# Side-chain swaps in a minibinder against a bacterial tyrosine phosphatase

Our target was a bacterial protein-tyrosine-phosphatase. The site was a patchwork of loops and helices, mixing charged side chains with aromatic and small nonpolar ones.

Target sequence: MKVLFVCTGNVCRSVMAEFLYNKMSGDRGLSENEARSAGIAAEGYFKTPGGVQRALEERDITSINHTSQLVGRELMGWADIIVPMAKGHFDYLTDEYPEFRKKTTLFAQWTQDGTGDIDDPFRQSDAVYQKCRDRIERGLEKILERHVSQNS

The starting minibinder, 93 residues long: GRDVREIIREGFNIARPAVGVAADELEERAKRDPRLRRKHEKALDRVEELAEEARRALEAEENPSEQLKRLFEFFMRRVRALRERVDRIRRGQ

In silico complex, binder last:
Amino acid sequence: MKVLFVCTGNVCRSVMAEFLYNKMSGDRGLSENEARSAGIAAEGYFKTPGGVQRALEERDITSINHTSQLVGRELMGWADIIVPMAKGHFDYLTDEYPEFRKKTTLFAQWTQDGTGDIDDPFRQSDAVYQKCRDRIERGLEKILERHVSQNS
Amino acid sequence: GRDVREIIREGFNIARPAVGVAADELEERAKRDPRLRRKHEKALDRVEELAEEARRALEAEENPSEQLKRLFEFFMRRVRALRERVDRIRRGQ
């Protein structure tokens, strides 16, 4: 299953989601699963912060080859599902790309209570990055449980 | 000057109380809680400053893309939404 995670700058939340999804899918032998990420206001020169790298290293993800990229029809068409990290991203995507509305699902719908946007940890402490990672990881567990391709 | 997209990114983060999943709930709480009301008011002040900065940065672009213009218009809709929430909070006190 192909997933596109979307946040604002494509440096923190959606990057964590992409790399964690791919790691968790690989660990489960789900070779057809693939995640990518993008931002509604991304620029290619935006840099993934060290806090993201350190938080992912704790999950044995030690090499992040990521270039921030702008969301668009090509990436959205590639995806089986599109997962904006917060309501603002969801609203933007459904306003700008109504043709993809049916496959766009807010990340909060996969969290335990379905009520929390994933806050941007940008420029905050490692503890904030770790909390963000842990919340994303819990949501990814639910996405993988519901959409495991080998349950056909 | 700063890139328009960087300004808008900061603006979305600050405006989150008005546009996030819990925005309606936070608005209702803020009608009863002066600390939350002040937090919304401060967010509005800062977002309006960023909106002005973003407009000037966009006007300085020689040939801004249509996508950038639509992103700016979307951001401005979120700024107006936050202003309307703050107005409701003030009236609800």
């Amino acid at each position: 299953m192909k997933v596109l995670f979307v946040c604002t700058g494509n440096v923190c939340r959606s990057v964590m989601a992409e790399f964690l999804y791919n790691k968790m899918s690989g660990d489960r032998g789900l070779s057809e699963n693939e995640a990518r990420s993008a931002g509604i206001a991304a620029e290619g020169y935006f840099k993934t912060p060290g806090g993201v790298q350190r938080a992912l290293e704790e999950r044995d993800i030690t090499s992040i080859n990521h270039t921030s990229q702008l969301v668009g029809r090509e990436l959205m068409g590639w995806a089986d599902i599109i997962v904006p990290m917060a309501k603002g991203h969801f609203d933007y995507l459904t306003d700008e790309y109504p043709e993809f509305r049916k496959k766009t699902t807010l990340f909060a719908q996969w969290t335990q209570d379905g009520t929390g946007d994933i806050d941007d940890p940008f420029r905050q402490s490692d503890a904030v990055y770790q909390k963000c990672r842990d919340r994303i990881e819990r949501g990814l567990e639910k996405i993988l449980e519901r959409h495991v391709s080998q349950n056909s | 000057g700063r890139d328009v997209r960087e300004i808008i990114r900061e603006g979305f983060n600050i405006a989150r109380p008005a546009v996030g999943v819990a925005a309606d709930e936070l608005e209702e709480r803020a009608k009863r809680d002066p600390r939350l009301r002040r937090k919304h008011e401060k967010a509005l002040d800062r977002v309006e400053e960023l909106a002005e900065e973003a407009r000037r940065a966009l006007e300085a672009e020689e040939n801004p893309s249509e996508q950038l213009k639509r992103l700016f218009e979307f951001f401005m809709r979120r700024v107006r939404a936050l202003r309307e929430r703050v107005d409701r909070i003030r009236r609800g006190q």

Every structure and outcome here was computed, not measured. Each variant was built on the best design so far, the current lead, and compared with it.

## Leucine 71 to tryptophan

We began in the binder's fourth helix, where Leu71 rested against the target's Ile40, Ala41 and Tyr92. Tryptophan was predicted to make a poorer binder than the start. No reliable pose emerged, perhaps because the large ring lacked room.

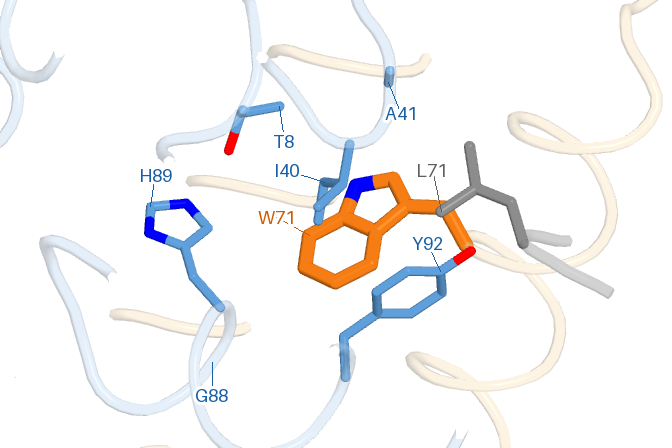
Leucine 71 (gray) to tryptophan (orange), with target residues in blue, including Ile40, Ala41 and Tyr92. Throughout, dashed lines are the polar contacts of just the one model drawn; the text follows the consensus of the predictions, so the two can differ.

## Arginine 77 to methionine

Along the same helix, Arg77 formed a salt bridge with the target's Asp95. With methionine, the binder was expected to bind less readily. Its placement was uncertain, but losing a charge pair with nothing in return may have hurt.

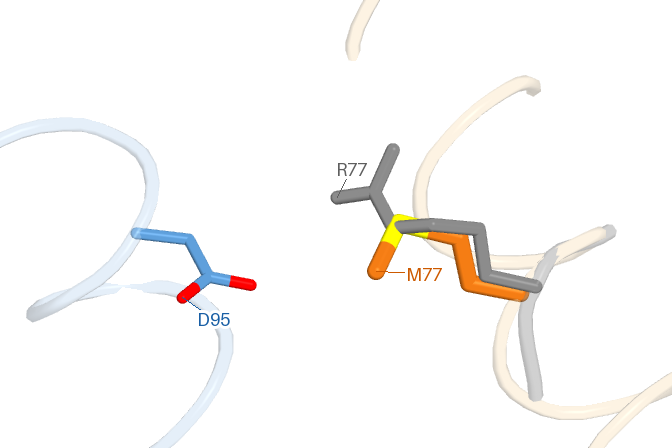
Arginine 77 to methionine, overlaid on the earlier pose beside target Asp95.

## Arginine 9 to glycine, leucine 71 to phenylalanine

Arg9, in the binder's first helix, touched target Thr8 and Phe122 and paired with Asp120, while binder Leu71 lay against target Ile40, Ala41 and Tyr92. The predicted effect of these swaps was detrimental. No trustworthy pose resulted; glycine might have loosened the helix, or phenylalanine crowded its neighbors.

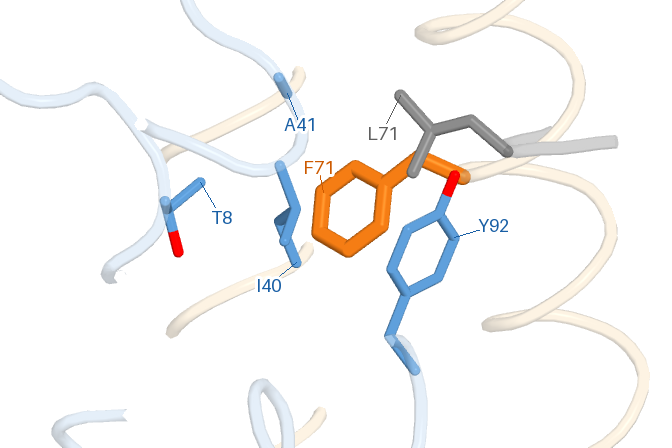
Leucine 71 to phenylalanine, near target Ile40, Ala41 and Tyr92.

## Asparagine 13 to serine, arginine 77 to valine

The binder's Asn13 hydrogen-bonded to target Asp120, and its Arg77 paired with target Asp95. Swapping both left a poorer predicted binder. The complex could not be placed reliably, and losing either polar contact could have contributed.

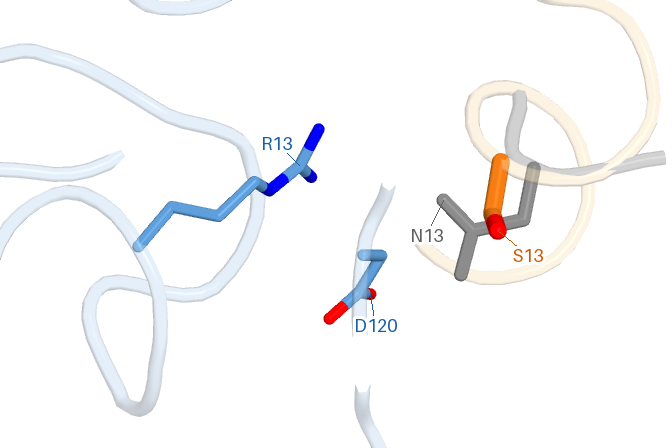
Asparagine 13 to serine, overlaid on the earlier pose near target Arg13 and Asp120.

## Arginine 16 to glutamate

Next came a charge reversal at binder Arg16, which had a salt bridge to target Asp119. This variant was predicted to bind far more readily and became the current lead.

Glu16 paired with the target's Arg13 and lay against Ala86, suggesting that an acid suited this spot better than a second arginine. Elsewhere, binder Arg9 lost its bridge to target Asp120 but reached Phe46, and binder Phe12 met target Thr8.

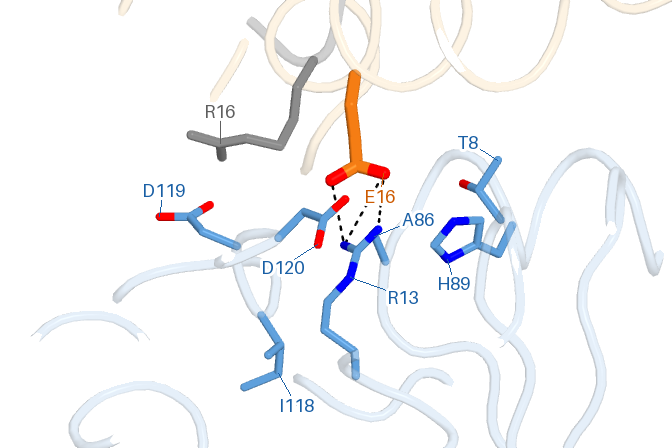
Arginine 16 to glutamate, near target Arg13, Ala86 and Asp119.

## Glutamate 16 to leucine

Leucine then replaced that glutamate, the partner of target Arg13 and Ala86. The computed effect on binding was strongly detrimental. Leu16 only grazed target Gly88, and binder Val21 lost its hold on target Lys87, Gly116 and Asp117. The acid may therefore have helped seat the neighboring binder loop.

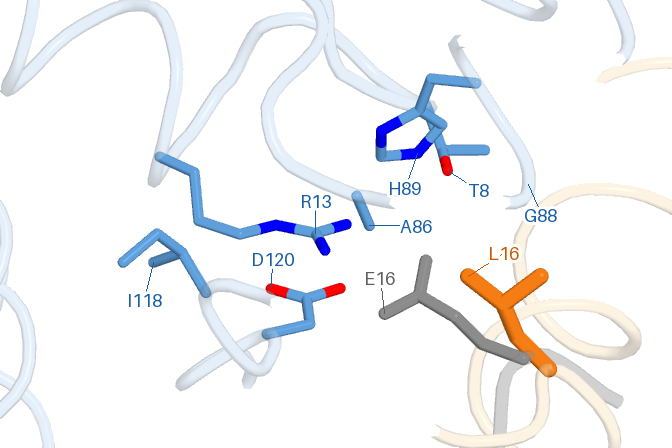
Glutamate 16 to leucine, near target Arg13, Ala86 and Gly88.

## Valine 19 to leucine

Val19, in the binder's first helix, only brushed target Lys87 and Gly88. Leucine was predicted to give a better binder, and it joined Glu16 in the current lead. It still made only glancing contact with Lys87, so the contacts did not explain the gain.

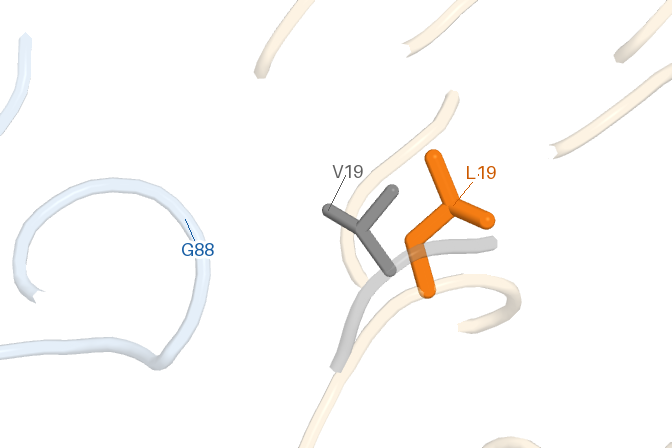
Valine 19 to leucine, near target Gly88.

## Phenylalanine 74 to arginine

Back on the binder's fourth helix, Phe74 lay across target Asp91 and Tyr92. With arginine, the binder was expected to bind far less readily. No dependable pose emerged. Despite the nearby acids, this surface probably preferred a flat, nonpolar ring to a flexible, charged chain.

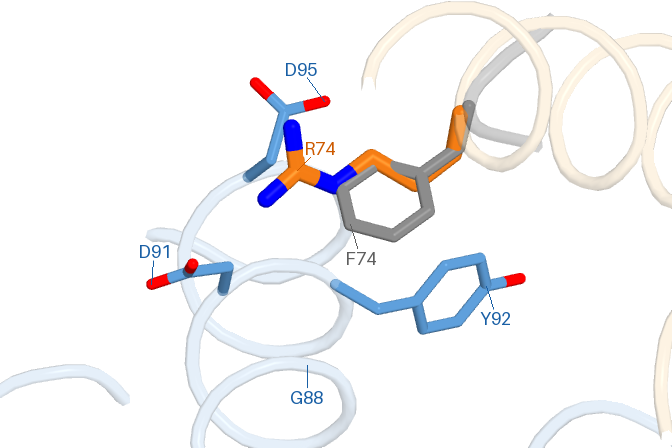
Phenylalanine 74 to arginine, near target Asp91, Tyr92 and Asp95.

## Phenylalanine 12 to serine

The binder's Phe12 sat against target Thr8 and Ile40. The predicted effect of serine was roughly neutral, and the current lead stayed. Ser12 scarcely reached Thr8, binder Asp3 shifted from target Glu43 to hydrogen-bond with Tyr45, and binder Val21 left target Lys87. Either the ring contributed little or the rearrangement compensated.

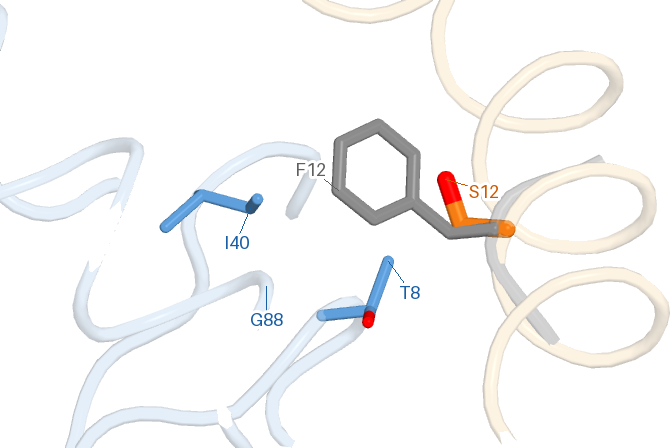
Phenylalanine 12 to serine, near target Thr8, Ile40 and Gly88.

## Glutamate 16 to histidine

Besides contacting target Arg13 and Ala86, binder Glu16 sat near the like charge of target Asp119. Against the current lead, histidine was predicted to leave a far poorer binder. It touched target Asp117 and hydrogen-bonded to Asp119, while binder Asp3 and Arg78 gained polar contacts with target Tyr45 and Asp91, respectively. Apparently none of that replaced a negative charge beside Arg13.

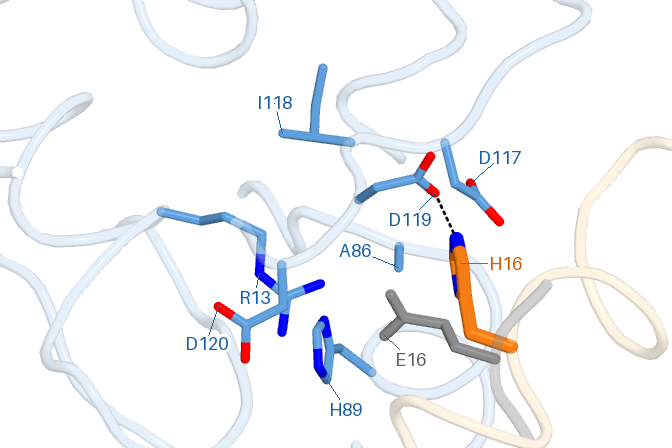
Glutamate 16 to histidine, near target Arg13, Asp117 and Asp119.

## Arginine 9 to alanine, alanine 22 to asparagine

Binder Arg9 leaned on target Thr8, Phe46 and Phe122, whereas Ala22, in a binder loop, had no steady partner. With both swaps, the binder was predicted to bind more readily, and both entered the current lead.

Ala9 skimmed target Thr8 and Ala41, and Asn22 skimmed target Thr115 and Gly116. Binder Asn13 gained packing and a hydrogen bond with target Thr8, and binder Phe12 reached target Gly88. Removing bulk may have let the helix settle, although neither swap was tested alone.

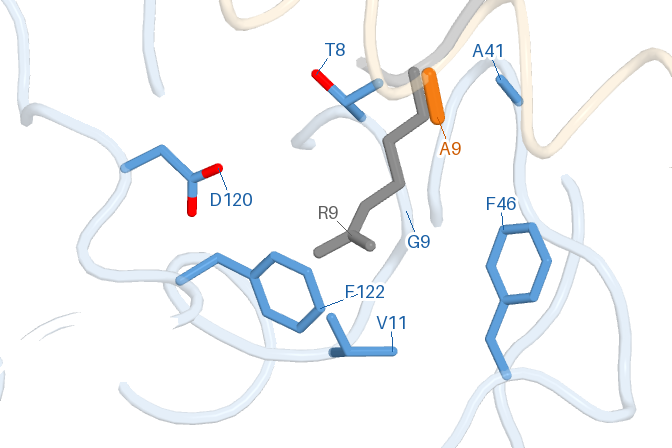
Arginine 9 to alanine, near target Thr8, Ala41, Phe46 and Phe122.

## Arginines 70 and 77 to tyrosine

These fourth-helix arginines formed salt bridges with target Glu96 and Asp95, respectively. The modelled effect of two tyrosines was severely detrimental. There was no credible pose to inspect, but neutral rings plausibly matched this acidic patch less well.

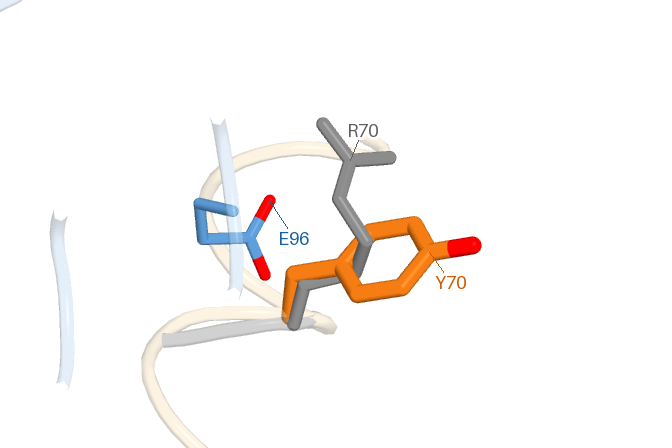
Arginine 70 to tyrosine, overlaid on the earlier pose beside target Glu96.

## Aspartate 3 to proline, glutamate 16 to aspartate

Asp3, in the binder's opening loop, touched target Tyr45 and the similarly charged Glu43; binder Glu16 engaged target Arg13 and Ala86. The pair of swaps left predicted binding about unchanged and was not kept. Pro3 rested on Tyr45, while Asp16 only brushed Arg13 and its surroundings. Negative charge may have sufficed without a full salt bridge, unless proline offset a loss.

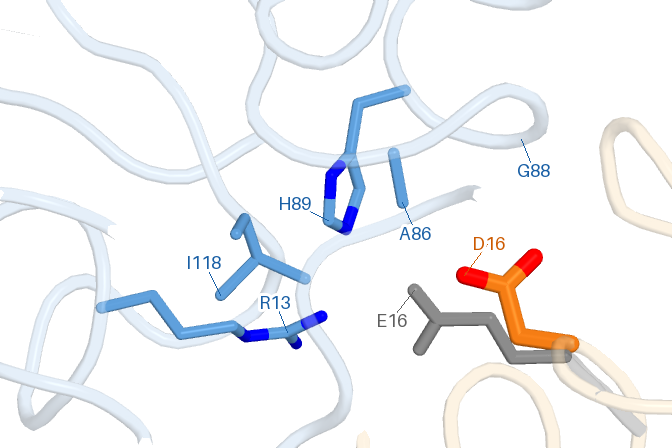
Glutamate 16 to aspartate, near target Arg13, Ala86 and His89.

## Arginine 70 to tyrosine, arginine 77 to histidine

Here the binder's partners for target Glu96 and Asp95 were swapped again. This variant was expected to bind far less readily. The pose shifted: Tyr70 met target Ala41 and Leu70, His77 lay against target Asp91 and Tyr92 and hydrogen-bonded to Asp95, and binder Arg5 left target Ala41. The two arginines together may have kept the helix aligned.

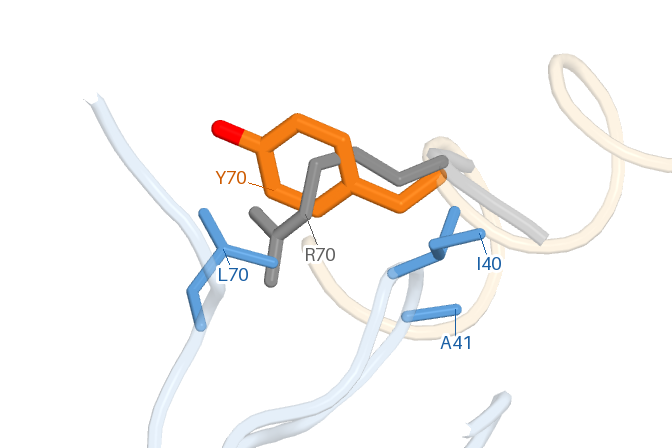
Arginine 70 to tyrosine, with the old binder overlaid on the new pose near target Ile40, Ala41 and Leu70.

## Glutamate 6 to tyrosine, arginine 77 to glycine

The binder's Glu6 touched target Phe46, and its Arg77 paired with target Asp95. The computed effect of swapping both was about neutral, and neither was kept. Gly77 had no steady contact, while Tyr6 retained Phe46 and hydrogen-bonded to target Arg123. That bond may have offset the lost bridge, or Arg77 may have mattered less by now.

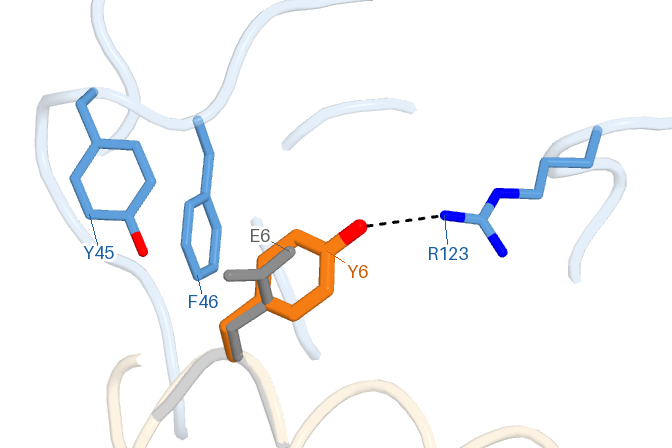
Glutamate 6 to tyrosine, near target Tyr45, Phe46 and Arg123.

## Aspartate 3 and asparagine 22 to leucine

In the binder's loops, Asp3 lay against target Glu43 and Tyr45, and Asn22 grazed target Thr115 and Gly116. Two leucines were predicted to leave binding much the same, so the current lead stood. Leu3 kept both neighbors and Leu22 settled on Gly116, while binder Val21 lost target Lys87. Both swapped positions seemed tolerant.

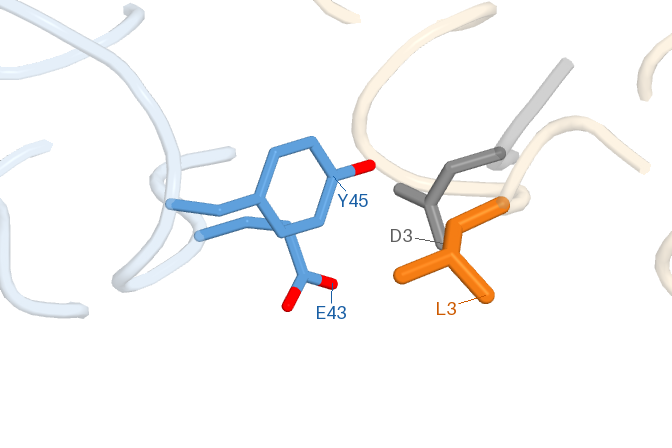
Aspartate 3 to leucine, near target Glu43 and Tyr45.

## Asparagine 13 to glutamate

Binder Asn13 hydrogen-bonded to target Thr8, Arg13 and Asp120. With glutamate, the binder was expected to bind about as before, and the swap was not kept. Glu13 held Thr8 and formed a salt bridge with target Arg13, but repulsion from Asp120 may have cancelled the benefit.

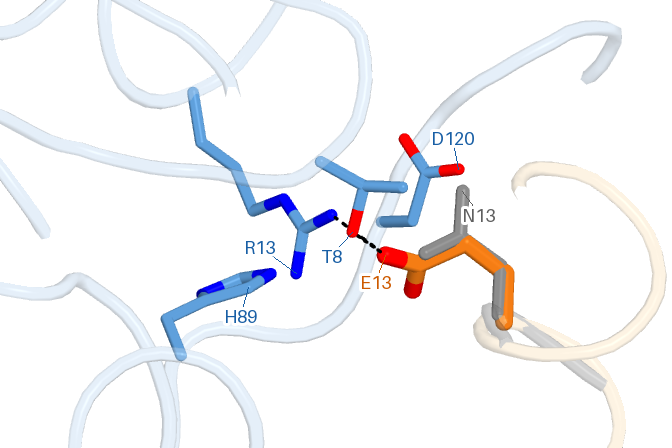
Asparagine 13 to glutamate, near target Thr8, Arg13 and Asp120.

## The final design and the target's preferences

The best design carried arginine 16 to glutamate, valine 19 to leucine, arginine 9 to alanine and alanine 22 to asparagine. It was predicted to bind far better than the start, with a confidently modelled interface.

Final sequence: GRDVREIIAEGFNIAEPALGVNADELEERAKRDPRLRRKHEKALDRVEELAEEARRALEAEENPSEQLKRLFEFFMRRVRALRERVDRIRRGQ

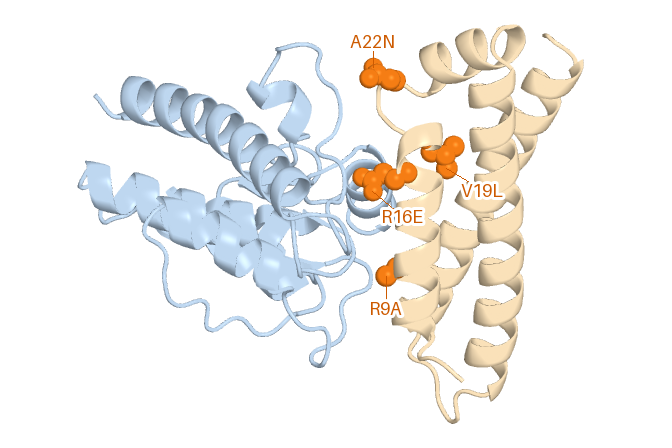
The final complex, with the target pale blue, the binder pale orange and side chains changed from the start as orange spheres.

So what did this target want? On the binder's first helix, the predictions favored an acid at position 16, facing target Arg13, over arginine, leucine or histidine. They also favored leucine at 19, and alanine at 9 together with asparagine at 22. Position 13 supplied hydrogen bonds around target Thr8, while binder Val21 held the target loop at Asp117.

On the fourth helix, they favored leucine at 71 and phenylalanine at 74 against target Tyr92, flanked by arginines at 70 and 77 facing target Glu96 and Asp95. The swaps they argued against were a bulky aromatic at 71, arginine at 74, and removing both flanking charges at once.